The starting design is a nanobody modelled against a helical face of a hemerythrin-like metal-binding protein from Nitrospirota, with all three CDR loops in contact. Each chain is numbered sequentially, without an antibody numbering scheme.

Target sequence: MIQWDDSLSTGVKEIDDQHKEIIARINKLVSMTDKEKEVELDKTLRFLGGYVIDHFNHEEEYMIKYQYPEYDEHKGEHIKFLKSYSSLKKLFDSEGSSSLIINATEKQAVEWLVKHIQQIDKKMAFFLKSRMKKA

Starting nanobody: DVQLVESGGGVVQPGGSLRLSCVASGYDFIFFLMGWYRQAPGKEREKVAHITLIGRTNYADSAKGRFTISRDESKNTVYLQMNSLRPEDTAAYYCRADDRVEQVDYWGQGTLVTVSS

In CDR1, Phe31 rests on the target's Ile53, Tyr85 and Ser86, while Asp28, Ile30 and framework Glu73 gather around target Arg46. CDR2 covers the target's Phe47, Gly50, Tyr51 and Asp54. CDR3 lies along its Ile53, Ile79, Leu82, Lys83 and Ser86, and pairs Arg100 with target Glu60. All structures and effects described here come from computational prediction, and none has been confirmed by experiment.

Predicted binding affinity following the first swap, L33A, turns out lower. The binder's Leu33 only grazes target Asn57, and alanine keeps no steady contact at all. Binder Arg56 also loses its packing and salt bridge with target Asp54. A bulky side chain at 33 may help support the neighbouring loops. The starting design remains the running best.

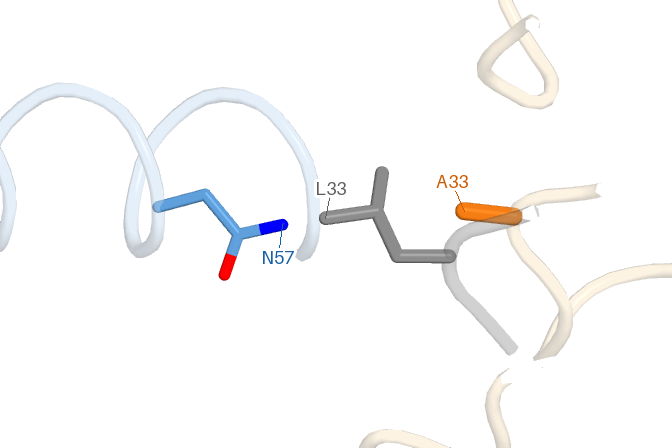
L33A beside target Asn57, with the old side chain in gray, the new one in orange and the target in blue. Each close-up shows one of several predicted models, with close polar atoms joined by dashes; some don't hold up in repeat predictions, and the text doesn't count them.

In silico, F31Y with I54L should lower affinity for the target. The binder's Tyr31 hydrogen-bonds to target Tyr85 and reaches Arg46 and Lys89, but leaves Ile53 and Ser86. In CDR2, Leu54 keeps target Phe47 and Tyr51 while losing Gly50. The new hydrogen bond may not repay the lost packing, though either swap could be responsible. Neither is kept.

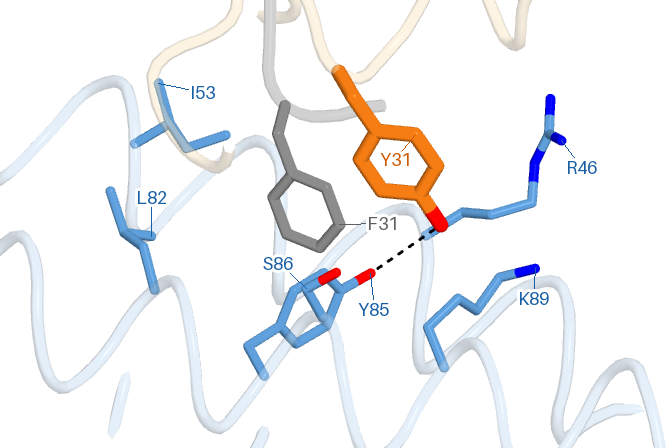
F31Y among target Arg46, Ile53, Tyr85, Ser86 and Lys89.

Against the running best, F31I is predicted to give a far poorer binder. Isoleucine holds only target Ser86, giving up the Ile53 and Tyr85 contacts of the phenyl ring. Since the swap is made alone, it suggests that hydrophobicity is insufficient here and that the site needs the reach and flat face of an aromatic ring. Phe31 stays.

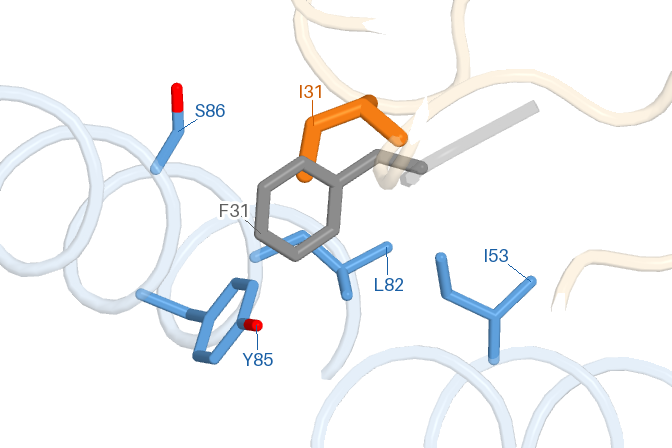
F31I near target Ile53, Tyr85 and Ser86.

Modelled affinity following F31W, L53F and R100Q comes out higher. The binder's Trp31 spans target Tyr85, Ser86 and Lys89, and its Phe53 adds Arg46 to the existing contact with Gly50. Glycine leaves a helix surface open for a ring to lie against. Gln100 still packs on target Ile53, giving up the Glu60 salt bridge but also removing a positive charge near Lys75. The gain belongs to the set, and all three swaps are carried forward.

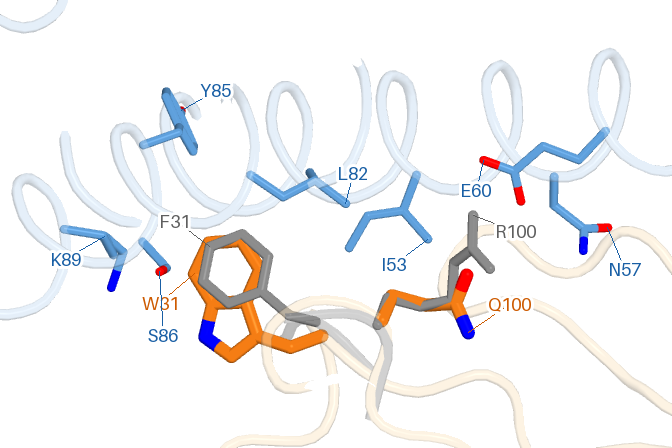
F31W and R100Q with target Ile53, Glu60, Tyr85, Ser86 and Lys89.

The next round, D28N with R56L, should weaken binding according to the model. Neutral Asn28 escapes the like charge of target Asp93 but forfeits the salt bridge to Arg46. Leu56 packs on target Tyr51 and Asp54 yet cannot pair with the acid as arginine does, and binder Thr52 loses its hydrogen bond to the same Asp54. Lost polar pairing is a plausible cause, despite a new salt bridge from binder Lys47 to target Glu61. Both swaps are dropped.

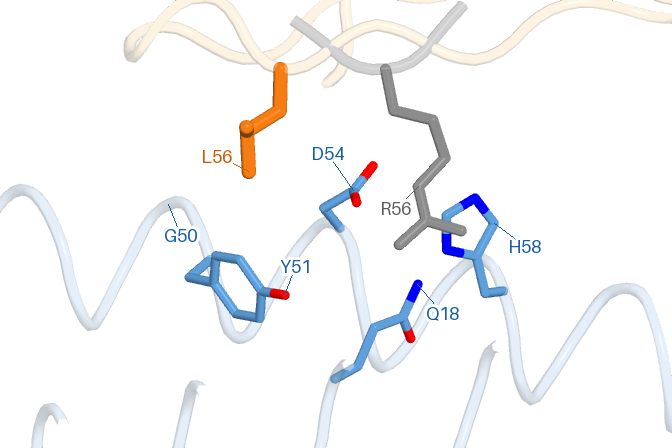
R56L beside target Tyr51, Asp54 and His58.

Relative to the running best, L33I is predicted to make a better binder. Isoleucine retains the contact with target Asn57 and adds one with target Ile53. Branching closer to the backbone appears to place its bulk against this hydrophobic neighbour, in keeping with the earlier cost of trimming the position to alanine. Ile33 joins the running best.

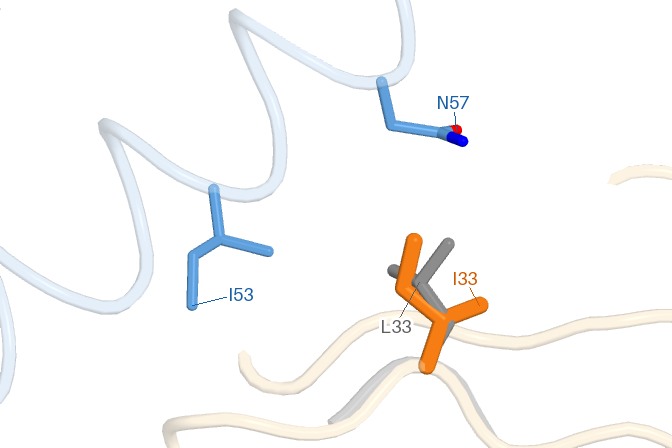
L33I next to target Ile53 and Asn57.

Computed affinity after W31Y, F53L and Q100R turns out lower. Tyr31 keeps target Ile53 and Tyr85 but no longer covers Ser86 or Lys89, and binder Leu53 falls short of Arg46. Arg100 regains the salt bridge to target Glu60, along with the unfavourable approach to Lys75. This round largely undoes the earlier triple swap, again without separating its parts, and is set aside.

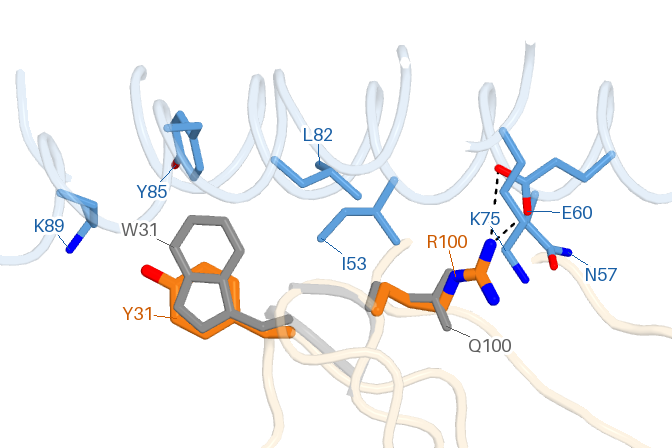
W31Y and Q100R with target Ile53, Glu60, Lys75, Tyr85 and Lys89.

In silico, N58K should leave affinity for the target about the same. The binder's Asn58 hardly reaches target Glu61, whereas the longer lysine forms a salt bridge with it. Exposed ion pairs often yield little once the cost of shedding water is paid, which may apply here. The running best keeps Asn58.

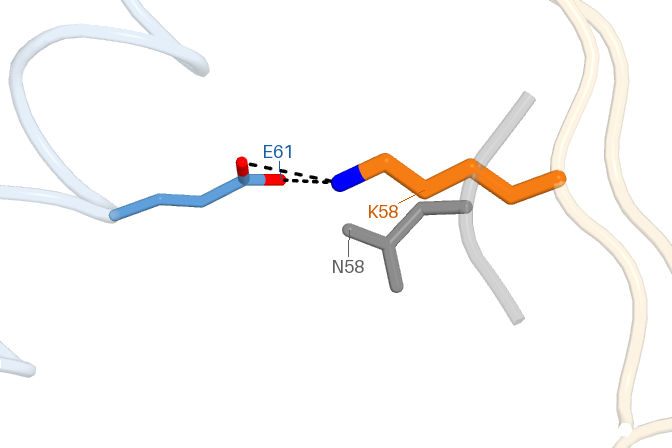
N58K beside target Glu61.

Against the running best, T52S together with N58K is predicted to yield a stronger binder. Ser52 preserves the hydrogen bond to target Asp54 without threonine's packing, and Lys58 again pairs with Glu61. Binder Gln100 gains a hydrogen bond to target Asn57 as Ile33 eases away from it, and Ile30 picks up Gly49. Because N58K alone makes little difference, the serine appears to supply the gain, at least alongside lysine. Removing a methyl group may let the loops settle more comfortably. Both swaps are carried forward.

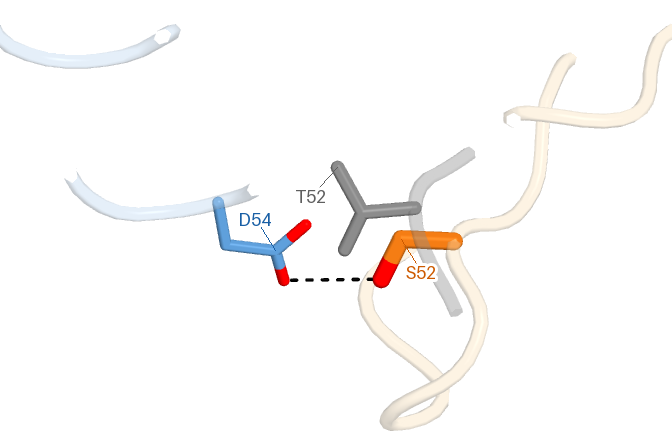
T52S beside target Asp54.

Predicted affinity following R56M and Q103Y is lower. By now the binder's Arg56 merely brushes the target, and methionine packs on Asp54 in its place. Tyr103 lies against target Lys75 and Ile79 but lacks glutamine's hydrogen bond to Lys75, while binder Ile30 slips off Gly49. Trading polar groups for packing next to charged residues may be the weakness. Neither swap is retained.

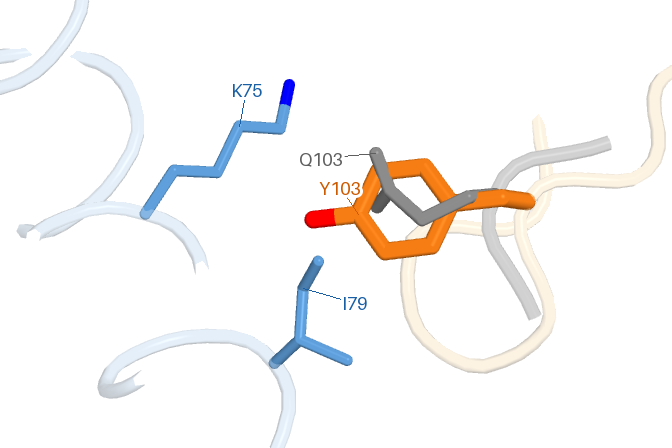
Q103Y with target Lys75 and Ile79.

In the model, I33V, F53L and R56V should sharply lower affinity. All three shrink a binder side chain. Val33 and Val56 make only glancing contact, like the residues they replace, so the clearest direct loss is at binder position 53, where leucine keeps target Gly50 but gives up Arg46. Ile30 also leaves Gly49. These changes explain the size of the drop only in part, and the running best stands.

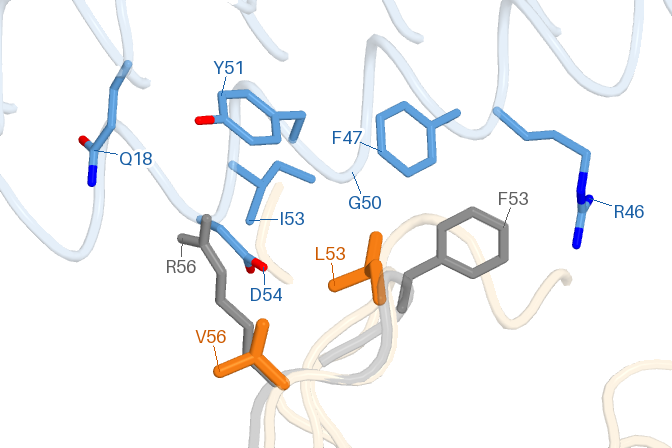
F53L and R56V near target Arg46, Gly50, Tyr51 and Asp54.

Compared with the running best, D28Y, S52R and V101I are predicted to leave a much poorer binder. Tyr28 has no steady partner, so its position no longer pairs with target Arg46. The other swaps add contacts: Arg52 forms a salt bridge with target Asp54 and a hydrogen bond with Asn57, and Ile101 extends to target Ile53. The lost acid or crowding at position 52 could outweigh these additions. All three are discarded.

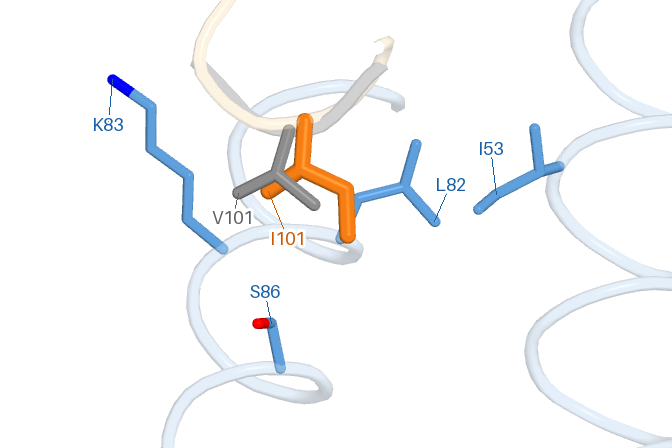
V101I among target Ile53, Leu82, Lys83 and Ser86.

Modelled affinity following F53Q turns out far lower. Glutamine touches target Gly50 and Ile53 but abandons Arg46, and binder Ile30 loses Gly49. This single swap isolates the value of the binder's Phe53. A flexible amide is probably a poor substitute for a ring that can cover both the helix surface and the arginine side chain, so phenylalanine stays.

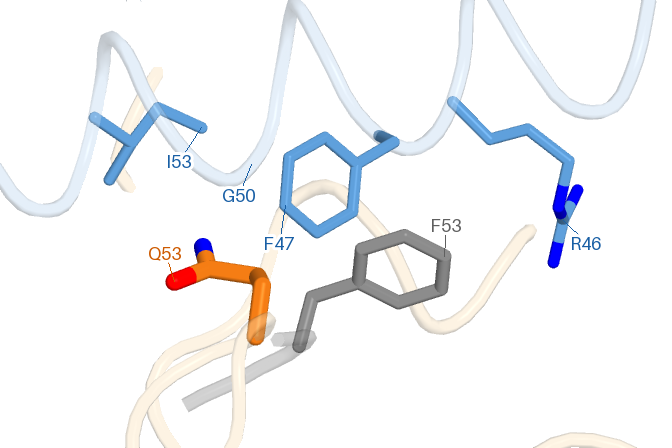
F53Q near target Arg46, Phe47, Gly50 and Ile53.

In silico, W31F with F53N should greatly reduce affinity. Phe31 keeps tryptophan's partners on the target, Tyr85, Ser86 and Lys89, and adds Ile53. The binder's Asn53 hydrogen-bonds to the backbone of target Gly50 but, like glutamine, loses Arg46. That resemblance points to position 53 as the likelier cause, although a cost from the smaller ring at 31 cannot be excluded. The pair is not kept.

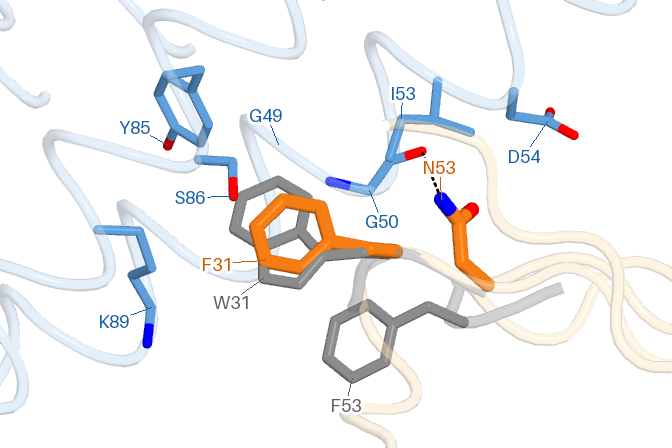
W31F and F53N with target Gly50, Ile53, Tyr85, Ser86 and Lys89.

Set against the running best, D28T, I33T and S52I are predicted to produce a far weaker binder. Thr28 cannot maintain the salt bridge to target Arg46, and Thr33, like isoleucine, only skims Asn57. Ile52 puts a nonpolar group against target Asp54 where serine offers a hydrogen bond. Binder Gln100 also loses its bond to Asn57, and Ile54 leaves Phe47. The damage may well be shared, and the running best is unchanged.

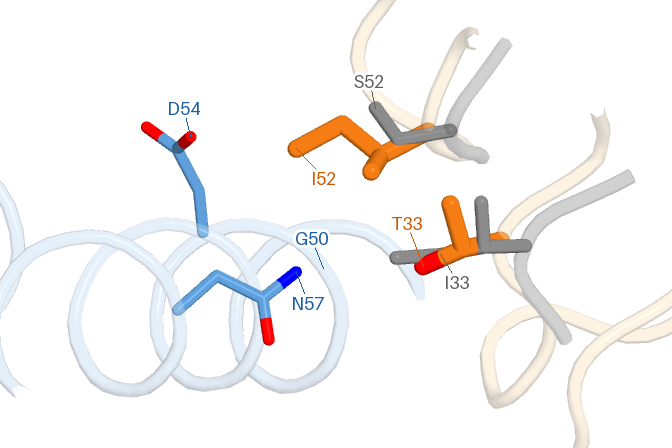
S52I and I33T near target Gly50, Asp54 and Asn57.

Computed affinity following F53D comes out lower. Aspartate forms a salt bridge with target Arg46 but leaves Gly50 uncovered, and binder Asp28 loses its own bridge to that arginine. The new acid thus seems to displace an existing partner. Pairing with Arg46 may explain why it costs less than glutamine does, but Phe53 is retained.

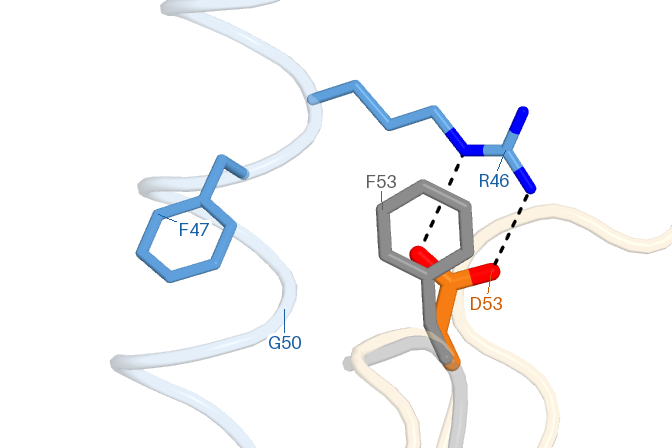
F53D beside target Arg46, Phe47 and Gly50.

The best design overall is the one reached in the ninth round, carrying F31W, L33I, T52S, L53F, N58K and R100Q. It is predicted to bind far better than the start, and its interface is modelled with confidence.

Final nanobody: DVQLVESGGGVVQPGGSLRLSCVASGYDFIWFIMGWYRQAPGKEREKVAHISFIGRTKYADSAKGRFTISRDESKNTVYLQMNSLRPEDTAAYYCRADDQVEQVDYWGQGTLVTVSS

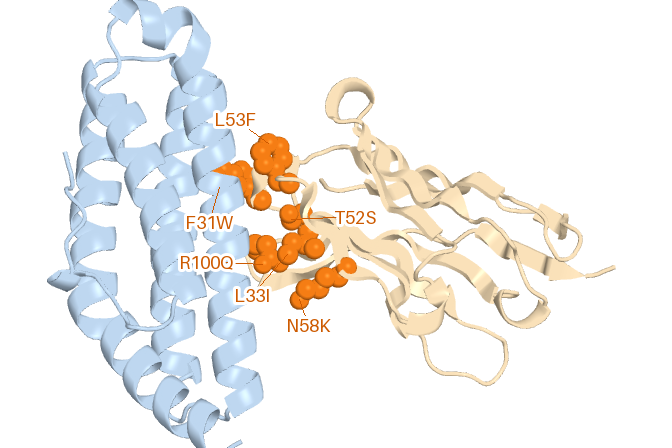
The final complex, with the target in pale blue, the binder in pale orange and the side chains that differ from the start as orange spheres.

For this target, the predictions favor aromatic rings at two binder positions: phenylalanine at 53, across target Arg46 and Gly50, and a large ring at 31, against Tyr85, Ser86 and Lys89. Tryptophan fills the latter in the best design, although its advantage over phenylalanine is never isolated. Isoleucine is preferred at 33. Binder Ile30, Ile54 and Val101 supply the surrounding hydrophobic packing, with little direct evidence on alternatives.

The favored polar contacts are a small hydroxyl at binder position 52 for target Asp54, acids at 28 and 73 for Arg46, and glutamines at 100 and 103 for Asn57 and Lys75. Lys58 pairs with target Glu61 but shows little benefit alone. The clearest changes to avoid are polar or acidic residues at 53, an aliphatic residue at 31 and alanine at 33. Replacing Asp28 or Arg56, or enlarging Ser52, also accompanies weaker predicted binding, though only in combination with other swaps.